Fitting a minibinder to a bacterial PepSY domain-containing protein

A methionine, next door to a cysteine on one of the target's helices, marks a site built from a strand, loops and helical surface. The target is a bacterial PepSY domain-containing protein, and the binder is a 77-residue minibinder. Every structure and binding outcome here is computed, and none has been measured in a lab.

Target sequence: MNTGTTSMQGVLTTVSVSGAFLKKCMNDSEKAKYLEENLAALPDCASYAVSHAQGTLTSISYEIDANGNITGISSGTNDPDGKIAKENAERRAKEKKAAEEKAAERRKEKKAEEEKAAERRAERKERMADF

Starting binder: PEEEGLVRITIREDPDGNLEVEVSATVSKSLAKYAIKLIFKDLLKIDKVEVYFDDDGLIIVKPPNFYIIFNFNLLKQ

The binder's first strand pairs with the target's strand through backbone hydrogen bonds, while its first helix lies against the target's helices. Mutations always refer to the binder. Each variant is built on and compared with the reference, meaning the best design so far.

Problem: Binder helix residue L38 rests on target L35 and E36, and binder L43 on target V15, L42 and P43. Evaluate the effect of L38G+L43K on predicted affinity.

Solution: Predicted affinity falls sharply. The model finds no convincing way to dock this variant. Glycine removes a side chain and tends to loosen helices, while lysine brings charge to a greasy patch, so either could be responsible.

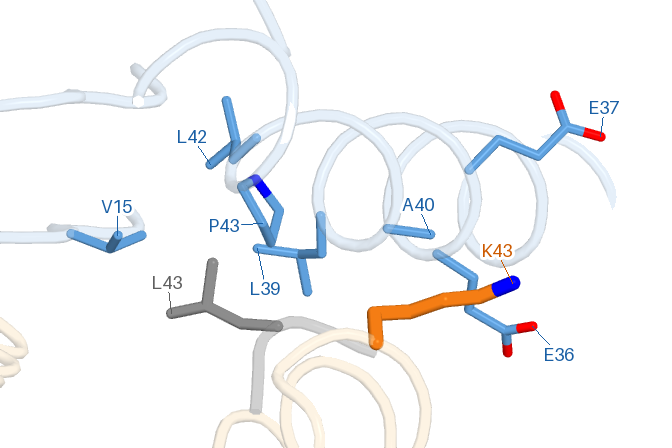
L43K beside target V15, L42 and P43, with the old side chain in gray, the new one in orange and target residues in blue. Each close-up shows one of several predicted models, with close polar atoms joined by dashes; the discussion ignores those that don't recur across predictions.

Problem: On the binder's first strand, T10 touches target L12 and hydrogen-bonds to target T14. Is T10Y predicted to bind worse than the reference?

Solution: No, it is predicted to bind better, and it becomes the reference. The binder repositions, and Y10 lies against target T14 without either the hydrogen bond or the L12 contact. A broad ring may cover this face of the strand better than a small threonine does.

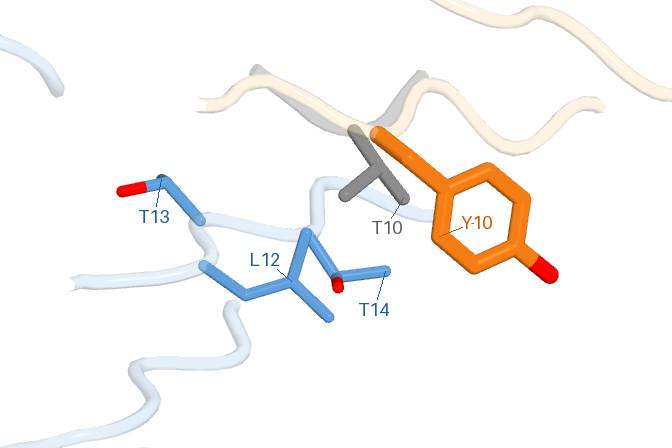
T10Y with target L12, T13 and T14.

Problem: Binder V7 pairs its backbone with target V17 and sets its side chain against target L22. True or false: V7L would boost predicted affinity.

Solution: False; predicted affinity goes down. The backbone bond survives, but the pose moves and the L22 contact disappears, as does binder L43's contact with target V15. New contacts, including a salt bridge from binder E4 to target K23, do not compensate. Valine's compact, strand-friendly shape probably fits better here.

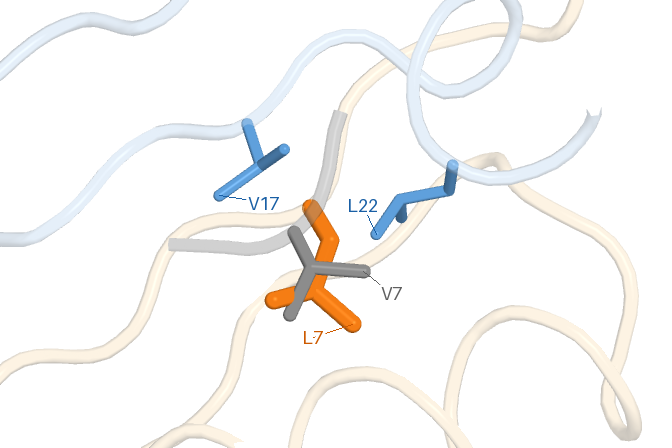
V7L with target V17 and L22.

Problem: Binder helix residue D42 touches target E36, L39 and A40, placing its negative charge near that of E36. In what direction, if any, would D42F move predicted binding?

Solution: In neither; predicted binding stays about level, and the reference stands. In an altered pose, F42 keeps only the E36 contact, and binder L31 reaches target G19. Relief from charge repulsion may be offset by lost packing.

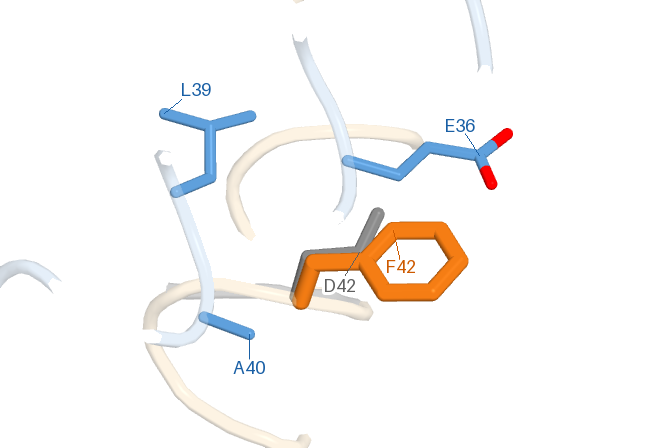
D42F with target E36, L39 and A40.

Problem: Binder strand residue E13 leans on target M8 and hydrogen-bonds to its backbone, while D42 still sits by target E36, L39 and A40. Should E13V+D42L be carried forward?

Solution: No; it is predicted to undermine binding. L42 keeps the same neighbors. V13 touches target M8 and Q9 and forms a backbone bond with target G10, but the bond to M8 is gone, and binder I9 leaves target V15. Losing glutamate's hydrogen bond is a plausible cause, though the mutations are not tested separately.

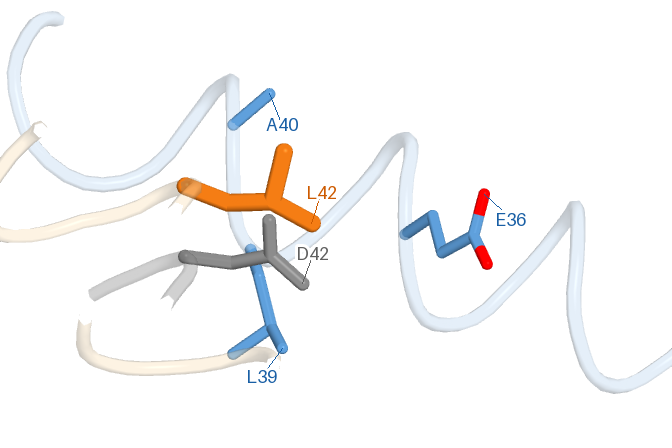
D42L with target E36, L39 and A40.

Problem: Binder helix residue L31 sits against target L22, K23 and M26. Does L31I reduce predicted affinity?

Solution: No, predicted affinity is about the same, and the reference is kept. I31 gives up K23 but holds on to L22 and M26, which suggests the exact shape of this side chain matters little.

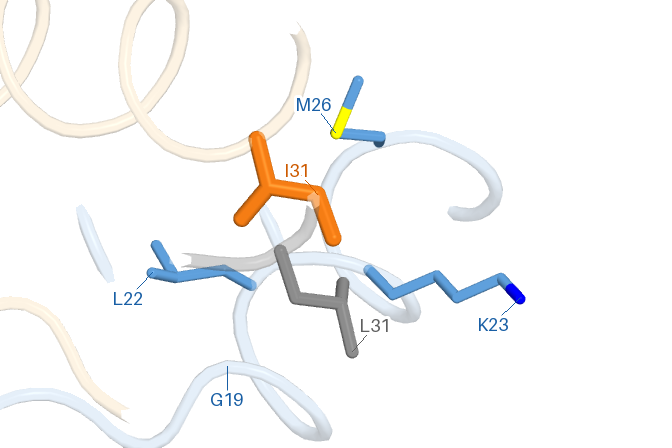
L31I with target G19, L22, K23 and M26.

Problem: Binder R12 lies along target L12 in the paired strands, and binder L43 meets target V15, L42 and P43. Evaluate the effect of R12E+L43R on predicted affinity.

Solution: Predicted affinity decreases. E12 still touches target L12, but R43 finds no lasting partner, the binder shifts, and its D42 comes away from target E36, L39 and A40. As with the earlier lysine, charge at position 43 seems a poor match for the hydrophobic patch, although both variants carry a second mutation.

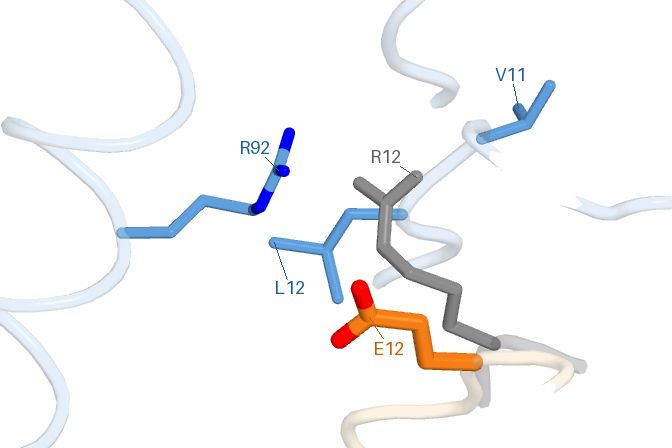
R12E with target V11, L12 and R92.

Problem: The binder's N-terminal P1 has no stable contact with the target, while its helix residue Y34 covers target L22, C25 and M26. Is P1S+Y34W predicted to bind worse than the reference?

Solution: No, predicted binding improves, and this becomes the reference, with T10Y retained. S1 stays clear of the target, and W34 rests on target C25 and M26. As the pose adjusts, binder L19 meets target M1 and binder L31 meets target G19, while binder D42 leaves target L39 and A40. A large indole plausibly suits the sulfur-containing side chains, but its contribution cannot be separated from that of P1S.

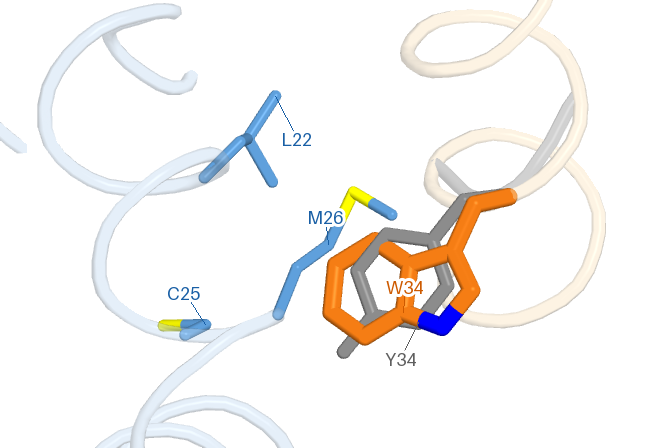
Y34W with target L22, C25 and M26.

Problem: Binder G5, in the loop before the first strand, makes a backbone hydrogen bond with target G19. True or false: G5L would boost predicted affinity.

Solution: False; predicted affinity drops steeply. The bond remains, but the binder moves. Its E13 loses the bond to target M8, and its L19 and L31 leave target M1 and G19, despite fresh hydrophobic contacts elsewhere. Glycine's small size or backbone freedom probably lets the binder settle where the target's strand turns into helix.

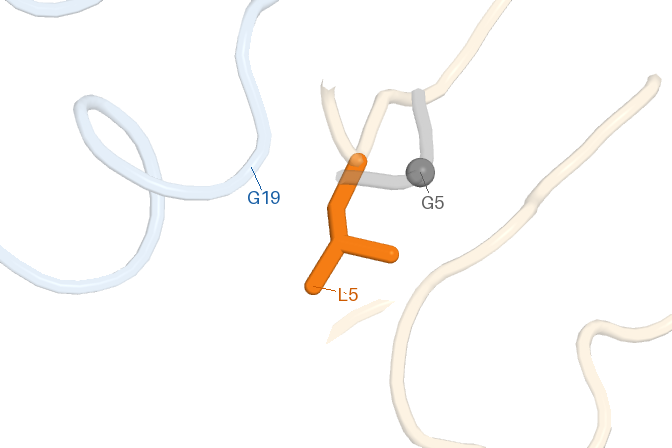
G5L with target G19.

Problem: Binder strand residue L6 only grazes target V17, S18 and G19, and binder loop residue I46 has no lasting contact. In what direction, if any, would L6Y+I46L move predicted binding?

Solution: Predicted binding stays put, and so does the reference. Y6 skims the same stretch plus target S16, L46 remains unengaged, and binder D42 regains target A40. Both positions appear peripheral.

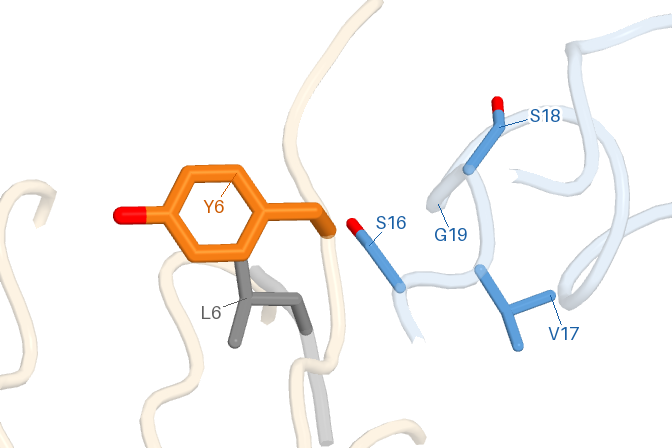
L6Y with target S16, V17, S18 and G19.

Problem: Binder W34 rests on target C25 and M26, while binder loop residue D47 has no regular partner on the target. Should W34F+D47F be carried forward?

Solution: No; it is predicted to undermine binding severely. F34 touches the same residues, and F47 does not engage. The pose changes, adding some strand contacts but separating binder D42 from target E36 and binder L43 from target P43. The smaller ring may seat the helix less well, or replacing the aspartate may upset the binder's loop.

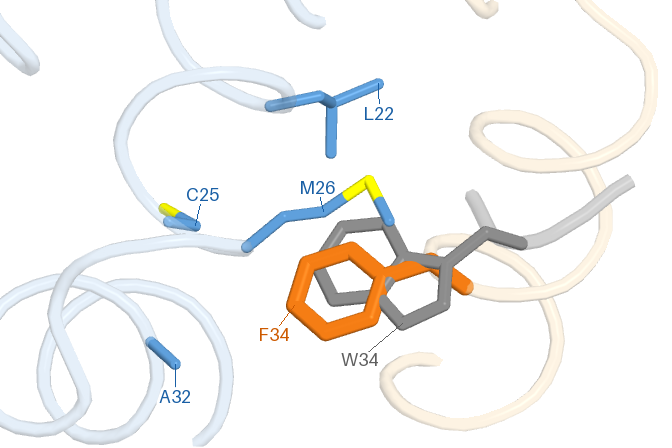
W34F with target L22, C25, M26 and A32.

Problem: Binder E13 now touches target M8 and Q9 and hydrogen-bonds to the backbone of both, while binder helix residue I39 just brushes target L39. Does E13D+I39A reduce predicted affinity?

Solution: Yes, the predicted loss is large. D13 keeps the M8 bond and touches target S7, but lets go of Q9. A39 still brushes target L39. The binder shifts, its W34 gaining target L22 and L35 and its L19 losing target M1. Aspartate may be too short to span the target's loop, and alanine may weaken the binder's own packing.

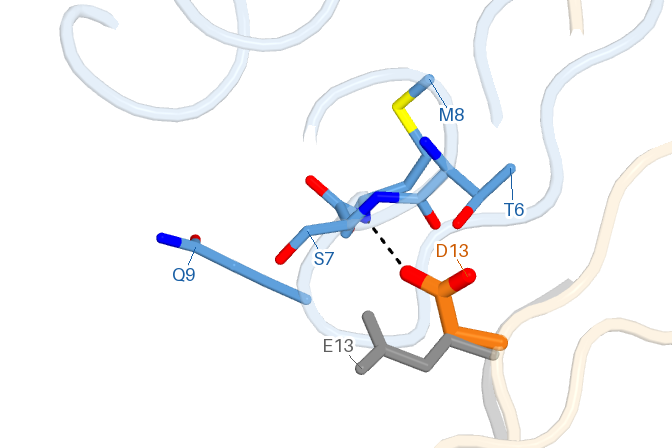
E13D with target S7, M8 and Q9.

Problem: Binder L38 lies on target L35 and E36, helix against helix. Evaluate the effect of L38I on predicted affinity.

Solution: There is no discernible predicted effect, so the reference stays. I38 only skims target L35, E36 and L39, and binder L19 loses target M1. Snug packing here seems dispensable, at least with a similar hydrophobic residue in place.

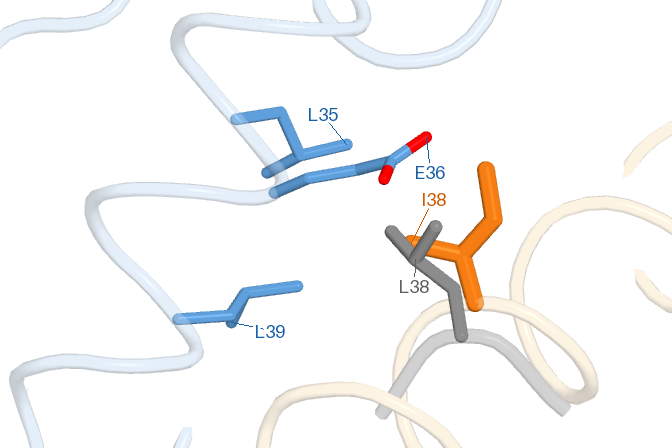
L38I with target L35, E36 and L39.

Problem: Binder loop residue P15 touches target A93 and bonds to target Q9 through its backbone, while binder L31 contacts target G19, L22, K23 and M26. Is P15R+L31Q predicted to bind worse than the reference?

Solution: No, it is predicted to be roughly equivalent, and the reference is unchanged. R15 keeps the Q9 bond but leaves A93. Q31 touches M26 and hydrogen-bonds to the backbone of G19. Binder W34 picks up target L22 and A32, while binder E13's bond to target M8 lapses. The gains and losses may simply cancel.

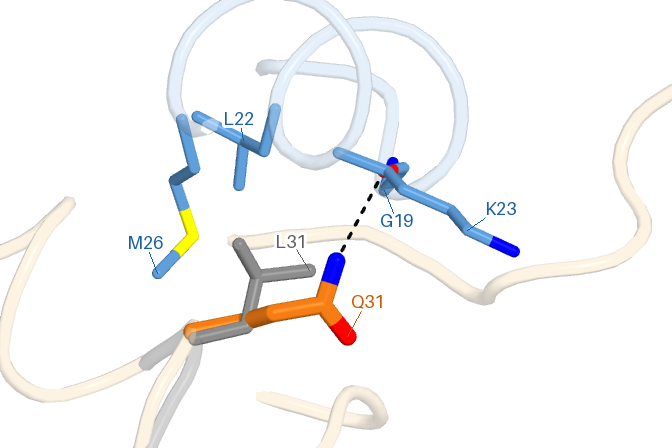
L31Q with target G19, L22, K23 and M26.

Problem: Binder loop residue D16 makes only glancing contact with target Q9. True or false: D16E would boost predicted affinity.

Solution: False; predicted affinity stays level, and the mutation is left behind. E16 is just as marginal, so the same charge on a longer side chain presumably has little to act on.

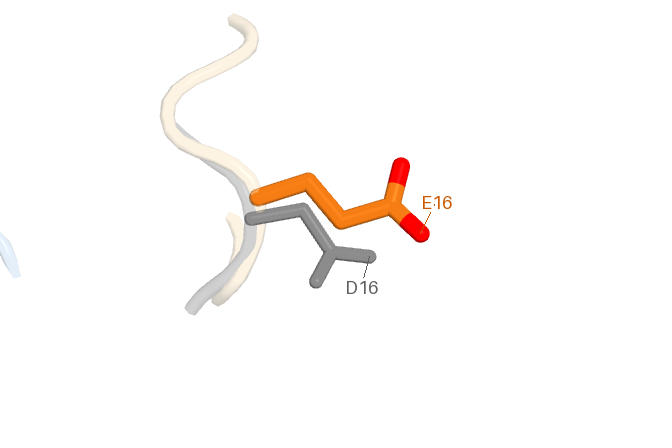
D16E, with no target residue near enough to be drawn.

Problem: On the binder's first strand, R8 lies across target T14 and S16 and hydrogen-bonds to S16, while I11 pairs its backbone with target T13. In what direction, if any, would R8K+I11V move predicted binding?

Solution: Downward, in the prediction. V11 keeps the backbone pairing, but K8 touches only S16, without the hydrogen bond. The pose slips, taking binder E13 off target M8 and binder L19 off target M1. Arginine's broad tip may bridge the target's hydroxyl-bearing residues better than lysine can, though the smaller valine could also contribute.

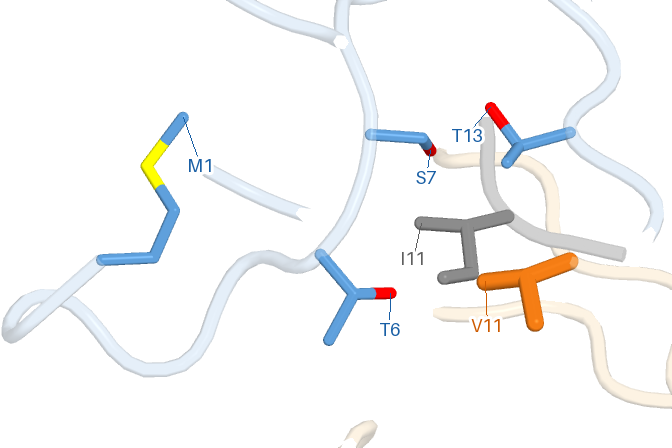
I11V with target M1, T6, S7 and T13.

The best design overall carries P1S+T10Y+Y34W. It is predicted to bind better than the start, and the model is confident in its interface.

Final binder: SEEEGLVRIYIREDPDGNLEVEVSATVSKSLAKWAIKLIFKDLLKIDKVEVYFDDDGLIIVKPPNFYIIFNFNLLKQ

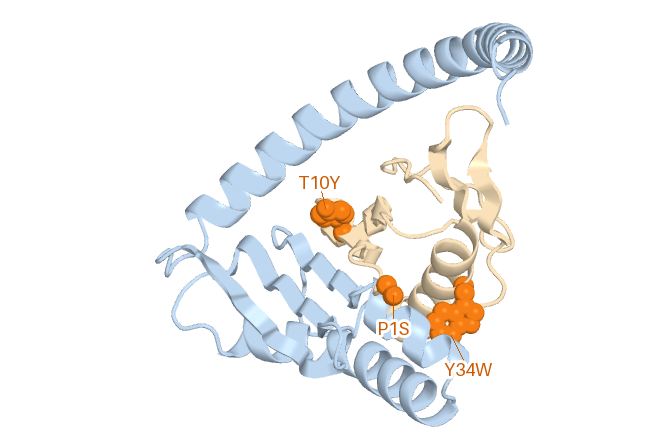
The final complex, with the target in pale blue, the binder in pale orange and side chains that differ from the start as orange spheres.

The predictions favor a binder that pairs with the target's strand and the residue just beyond it, using the backbones of binder positions 5, 7, 9 and 11. Single mutations support glycine at 5, a compact valine at 7 against target L22, and tyrosine at 10 over target T14. Paired mutations suggest, less firmly, keeping arginine at 8 for target T14 and S16, and glutamate at 13 for the backbone of target M8 and Q9.

On the binder's helix, the predictions lean toward tryptophan at 34 over target C25 and M26, and leucine at 43 against target V15, L42 and P43, again on paired evidence. Positions 31 and 38 accept isoleucine, 31 also appears to tolerate glutamine, and removing the charge at 42 brings no predicted gain. The changes to avoid are leucine at 5 or 7 and, more tentatively, charge at 43, glycine at 38, and shorter side chains at 8, 13 or 34.